Student: An arginine sits in a loop between helices at the site on our target, a K Homology domain-containing protein from unclassified Candidatus Omnitrophota.

The target sequence is: MDNLKISVLLERDDFKMEIIGRDARNIRCFEQETGVKVVIDDTPQRVFLVGTDLPSLENARRIMEKLVRDKKITEAKIKEYKKLCSE

The starting minibinder is: GLTGKEYGLKFFMWLANGRSHRDFFDLLTAEELEKLAKFLDDNRPAEGPSDIKIMETVREMIKEKKAAQ

Predicted complex (target, then binder):
Amino acid sequence: MDNLKISVLLERDDFKMEIIGRDARNIRCFEQETGVKVVIDDTPQRVFLVGTDLPSLENARRIMEKLVRDKKITEAKIKEYKKLCSE
Amino acid sequence: GLTGKEYGLKFFMWLANGRSHRDFFDLLTAEELEKLAKFLDDNRPAEGPSDIKIMETVREMIKEKKAAQ
């Protein structure tokens, strides 16, 4: 079973730190709630979502885009947007 | 060299890959770790302390690295 990979554009590279969160709490929460993997490397202004099915990836992308729009990420917001985007 | 913010990004990415914070600090000189420590201190979350243990470890390791110079 092959992995699918999509990207989310960031305004600035340092927003990667907000996605990760202190002690990696945000990225861990996001992966747990959405079931996709988040890959962050040196690619400028991009983070990648990796999963095995497109519907899950598109849902995770919608959630991530809302978080990036807010410019502040918390575990509570991740869970809020998961619930919103599931409906 | 790199700025404190640049070390901060590298550190966050290191943790995102599930790797030990102490292993990251081991790779840095005292001066580099001081830059990281200042960045982490200057950018503490407004909603309270995040991880006091990490900052204690960083300060302890800076002290140890300087003593070994």
């Amino acid at each position: 079973m092959d992995n699918l990979k999509i990207s989310v554009l960031l305004e600035r590279d340092d927003f990667k730190m907000e996605i990760i969160g202190r002690d990696a709490r945000n990225i861990r929460c996001f992966e747990q709630e959405t079931g996709v993997k988040v890959v962050i490397d040196d690619t400028p202004q991009r983070v990648f979502l990796v999963g095995t099915d497109l519907p899950s990836l598109e849902n995770a992308r919608r959630i991530m885009e809302k978080l990036v729009r807010d410019k502040k990420i918390t575990e509570a917001k991740i869970k809020e947007y998961k619930k919103l985007c599931s409906e | 060299g790199l700025t404190g913010k640049e070390y901060g990004l590298k550190f966050f990415m290191w943790l995102a890959n599930g790797r030990s914070h102490r292993d990251f600090f081991d790779l840095l000189t005292a001066e580099e770790l001081e830059k990281l420590a200042k960045f982490l201190d200057d950018n503490r979350p407004a909603e309270g302390p995040s991880d006091i243990k990490i900052m204690e470890t960083v300060r302890e390791m800076i002290k140890e690295k300087k003593a070994a110079q």

How do they meet?

Tutor: The structures and binding outcomes here are all predictions, with no affinity measurements behind them. That arginine, target R22, touches binder F12 and P45. The binder's first helix lies across target M17 and I20, and binder K5 forms a salt bridge with target D14.

Student: What do R44F and A46P in a binder loop do, together with K53E in helix 4? None of the old residues holds a steady target contact.

Tutor: This design is predicted to bind far better and becomes the baseline. F44 rests against target M17, E18 and R22, with a backbone hydrogen bond to R22. P46 grazes R22, and E53 makes no lasting contact. The aromatic packing plausibly helps, though no swap is isolated.

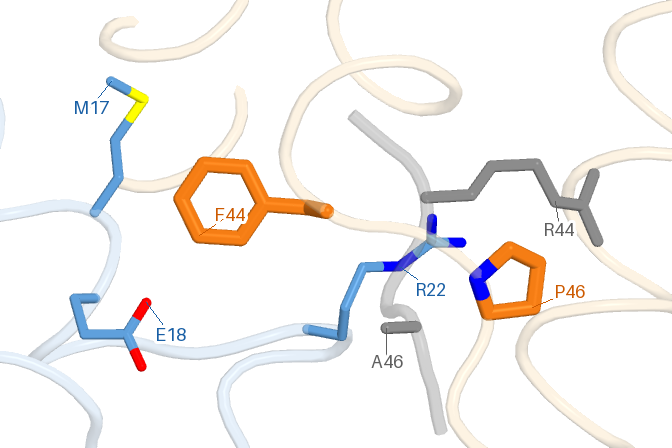
R44F and A46P beside target M17, E18 and R22, with old side chains gray, new ones orange and target residues blue. Only one of the repeated predictions is pictured each time, with dashes for its possible hydrogen bonds; some don't hold up in repeat predictions, and the text doesn't count them.

Student: Binder M55, in helix 4, lies against target R22. What about M55F?

Tutor: The calculation strongly disfavors it. F55 hardly reaches R22, and binder E47 loses its salt bridge to target R25. A rigid ring probably cannot settle where flexible methionine does.

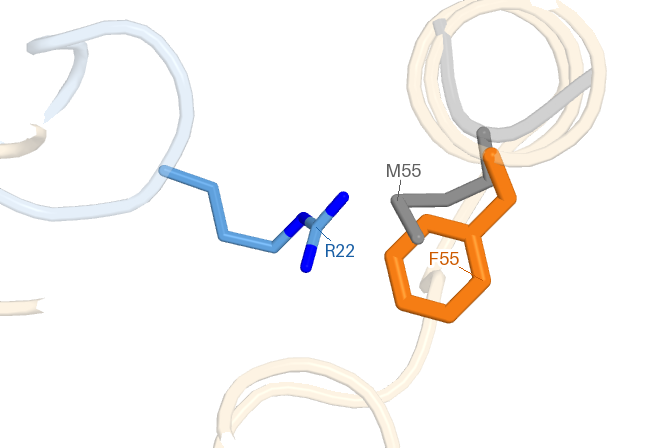
M55F beside target R22.

Student: And F12N with D51W? In helix 1, F12 covers target M17, I20 and G21; in helix 4, D51 forms salt bridges with target R22 and R25.

Tutor: The pair is predicted to be very damaging. No reliable bound arrangement emerges, so I can only infer that losing a hydrophobic anchor, a complementary charge or both is costly.

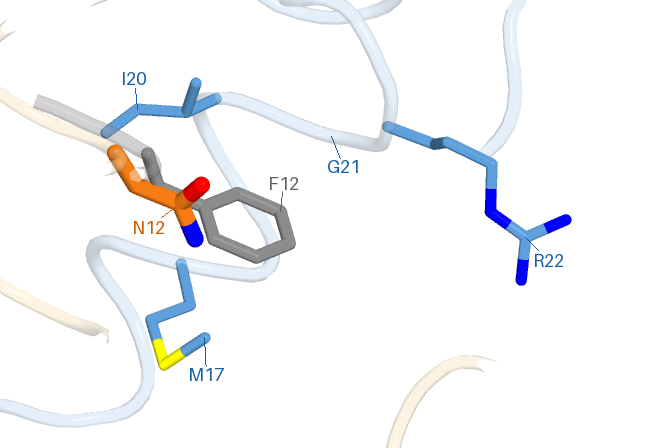
F12N with target M17, I20, G21 and R22.

Student: Suppose helix 1 takes G8P and M13F. G8 skims target M17, while M13 contacts target I40 and D41.

Tutor: Predicted binding is much worse. P8 still skims M17 and F13 adds target K16 and I20, but binder K5 loses its bridge to target D14, and binder L9 leaves K16. Proline may distort the helix, or the ring may displace it.

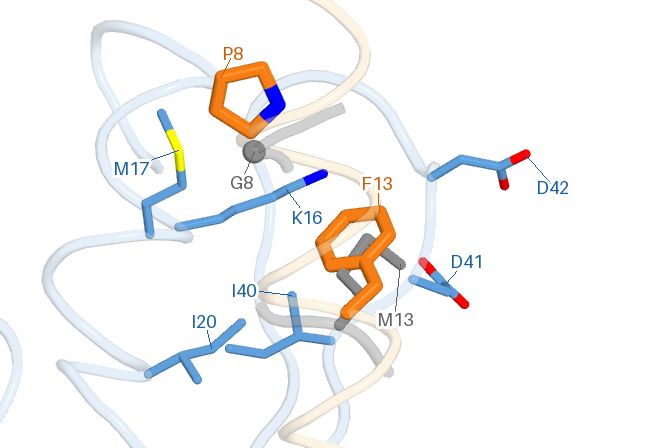
M13F and G8P with target K16, M17, I20, I40, D41 and D42.

Student: How about A16F in helix 1 and F39E in helix 3? A16 touches target I20, and F39 touches target M17.

Tutor: They are heavily disfavored by the calculation. F16 trades I20 for target A24 and I27, and E39 scarcely meets M17, although binder S50 gains a hydrogen bond to target D23. Crowding at 16 or lost hydrophobic cover on M17 could be responsible.

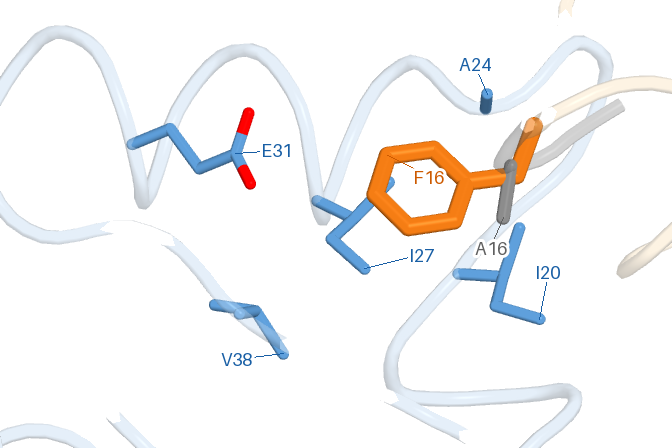
A16F among target I20, A24, I27, E31 and V38.

Student: Binder K5, in helix 1, both leans on target D14 and pairs with its charge. What does K5R do?

Tutor: It is predicted to be tolerated, with little change, so the baseline keeps lysine. Arginine preserves the salt bridge, suggesting that either positive side chain serves.

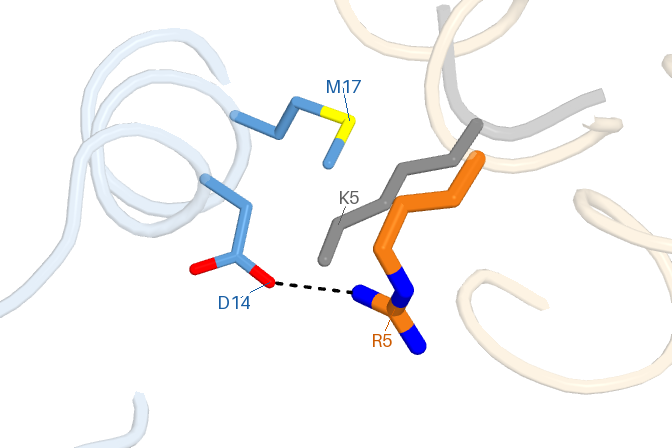
K5R near target D14 and M17.

Student: What of F12I, F44Y and P46E? F12 meets target M17, I20 and G21; F44 meets target M17, E18 and R22; P46 brushes R22.

Tutor: This design is predicted to bind far worse. Its placement on the target is uncertain, so contacts cannot tell us which swap matters.

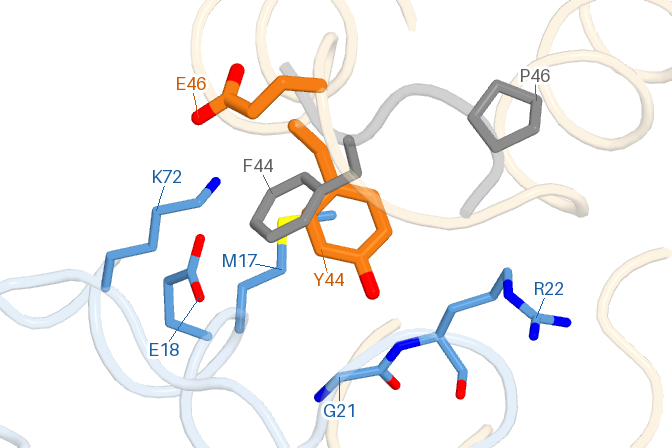
F44Y and P46E with target M17, E18, G21, R22 and K72.

Student: And K5F with A16V, where the lysine pairs with target D14 and the alanine touches target I20?

Tutor: The calculation strongly disfavors them and gives no dependable complex. Phenylalanine cannot form the salt bridge, and branched valine may fit poorly in the helix, but both explanations are inferences.

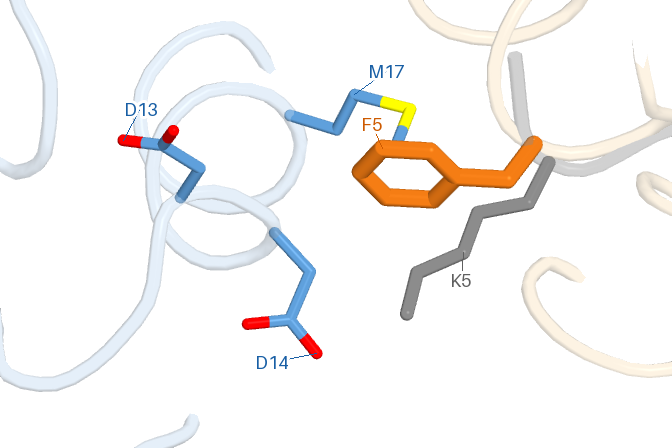
K5F near target D13, D14 and M17.

Student: Binder G48 is a loop residue without a steady target contact. What happens with G48I?

Tutor: The swap is predicted to be advantageous and joins the baseline. I48 lies against target R25. Arginine has a hydrocarbon stretch beneath its charged tip, which likely gives isoleucine a surface that glycine cannot reach.

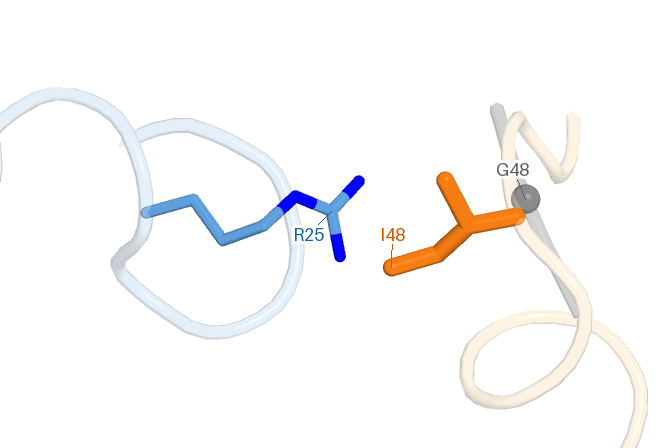
G48I beside target R25.

Student: Binder R19, in another loop, also lacks a lasting contact. What about R19K?

Tutor: Predicted binding is about the same, and the swap is not kept. K19 finds no partner either, as seems reasonable for a conservative change away from the interface.

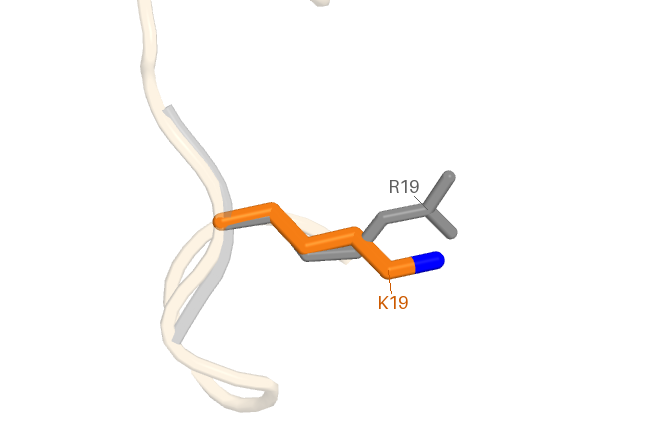
R19K, with no target residue close enough to draw.

Student: Consider L9I, F12L and D51E. In helix 1, L9 touches target K16 and M17, and F12 covers target M17, I20 and G21. D51 rests on target R22 and bridges to R25.

Tutor: Together they are predicted to be severely damaging, leaving no trustworthy pose to inspect. Each swap keeps its broad chemical class, so shape or reach probably matters at one or more of these positions.

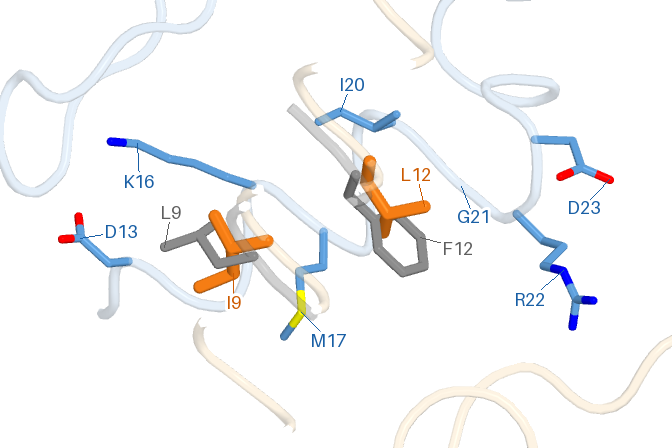
F12L and L9I with target residues including K16, M17, I20 and G21.

Student: What about A16Q with I54N? A16 sits against target I20, and I54, in helix 4, brushes target R22 and D23.

Tutor: The design is predicted to bind worse. Yet Q16 keeps I20 and hydrogen-bonds to the backbone of target I40, while binder D51 gains a salt bridge to R22. N54 only grazes R22. Perhaps burying polar groups costs more than the new bonds repay.

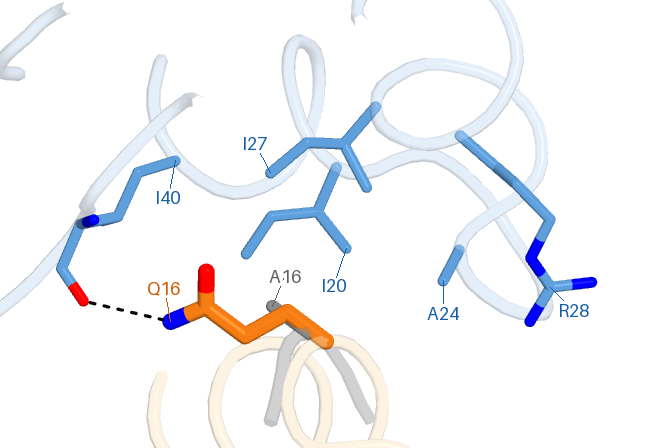
A16Q among target I20, A24, I27, R28 and I40.

Student: And T29S in a binder loop with E60K in helix 4? Neither old residue steadily touches the target.

Tutor: The pair is predicted to be neutral, so the baseline stands. Both positions remain out of contact, and a new salt bridge from binder E47 to target K72 brings no evident benefit.

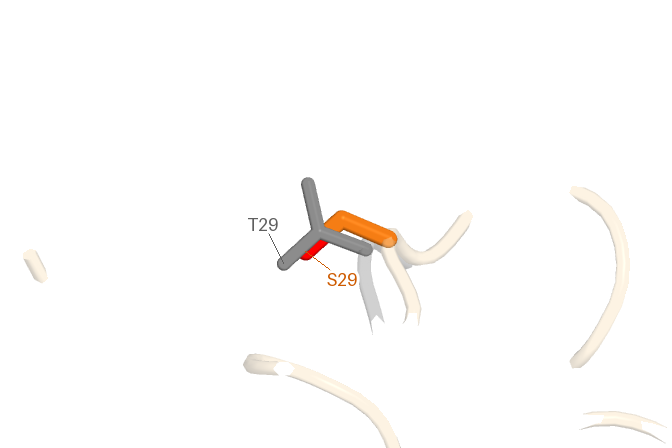
T29S, with no target residue near enough to show.

Student: How do M13I and V58L fare? M13 touches target I40 and D41, while V58, in helix 4, has no stable target contact.

Tutor: The calculation favors them, and both enter the baseline. I13 keeps the same partners, L58 stays off the target, and binder I54 now settles against target D23. A subtle improvement in fit is plausible, but the contacts do not single out either swap.

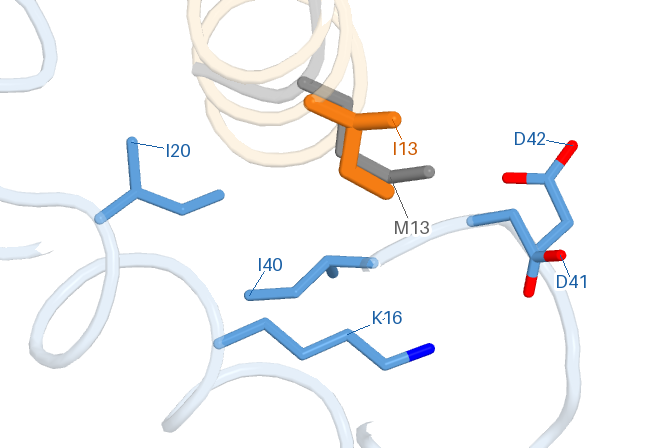
M13I with target K16, I20, I40, D41 and D42.

Student: What about L40E, F44I and I48V? Binder L40, in helix 3, grazes target R22; F44 covers target M17 and E18; I48 lies on target R25.

Tutor: Binding is predicted to be far worse. E40 gains a salt bridge to R22, and I44 keeps the backbone hydrogen bond there but abandons M17 and E18. V48 hardly reaches R25, and binder M55 loses R22. The lost packing seems to outweigh the gains, which include binder F12 meeting R22 and binder A16 meeting target I27.

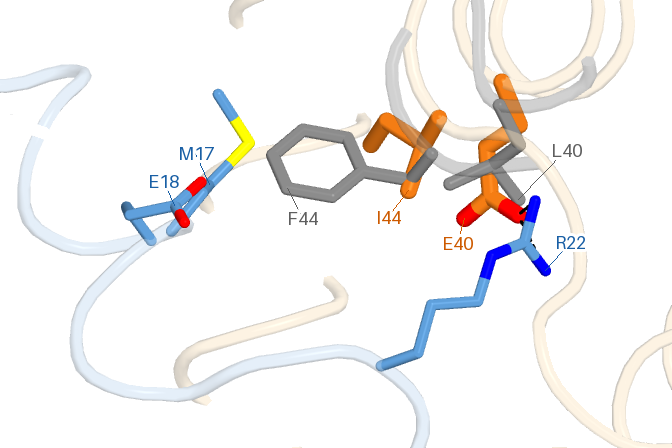
F44I and L40E beside target M17, E18 and R22.

Student: And L9V with A16K? L9 contacts target K16 and M17; binder A16 touches target I20 and has a backbone hydrogen bond to target R28.

Tutor: These are strongly disfavored by the calculation. V9 trades target K16 for D14. The new lysine reaches target I20, I27 and the V38 backbone, but the R28 bond disappears, and binder I13 loses target D41. A shorter residue at 9 and a longer one at 16 may shift the helix.

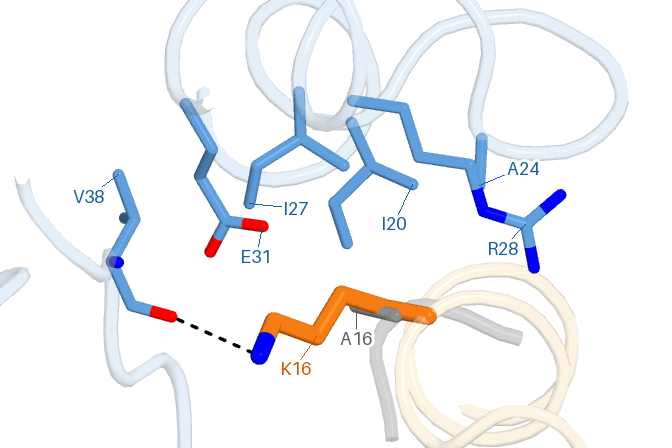
A16K among target I20, A24, I27, R28, E31 and V38.

Student: What does L40F do alone, given that the leucine only skims target R22?

Tutor: It is predicted to be damaging. F40 presses on R22 and binder D51 gains a salt bridge there, but binder M55 loses its contact with that arginine. The design containing L40E loses it too, hinting that a new partner for R22 displaces a useful one.

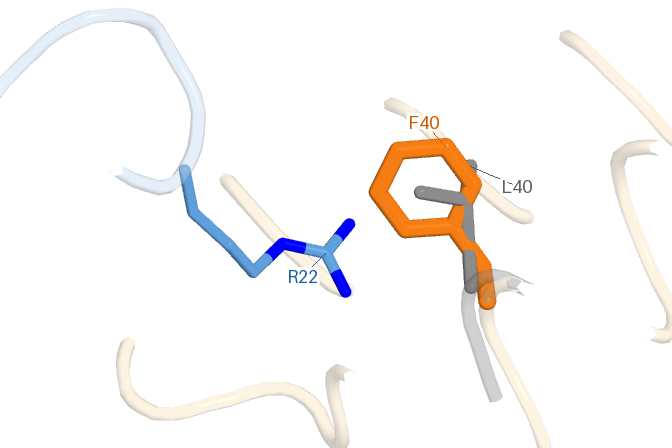
L40F beside target R22.

Student: Which design comes out best overall?

Tutor: The one carrying M13I, R44F, A46P, G48I, K53E and V58L. It is predicted to bind far better than the start, with a confidently modelled interface.

Its sequence is: GLTGKEYGLKFFIWLANGRSHRDFFDLLTAEELEKLAKFLDDNFPPEIPSDIEIMETLREMIKEKKAAQ

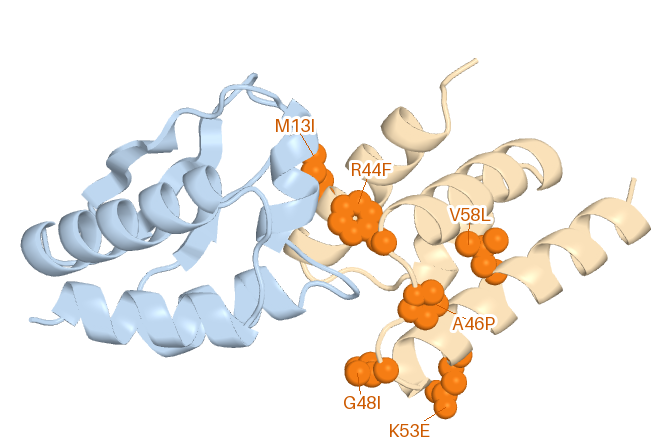
The whole final complex, with the target pale blue, the binder pale orange and side chains that differ from the start as orange spheres.

Student: So what does this target want from a binder?

Tutor: The predictions favor hydrophobic cover over target M17 and I20, supplied by binder L9, F12, F39, F44 and a small A16, with I13 against target I40 and D41. Target D14 suits a positive residue at binder position 5. Target R22 and R25 take both packing and charge, from binder M55 and I48 and the acidic E47 and D51, while binder I54 meets target D23.

The calculation disfavors phenylalanine at binder positions 40 and 55. It also disfavors every design that enlarges A16 or replaces L9, F12, F44 or D51, though those swaps always come with others. It favors preserving the existing packing over trading it for an extra salt bridge or hydrogen bond.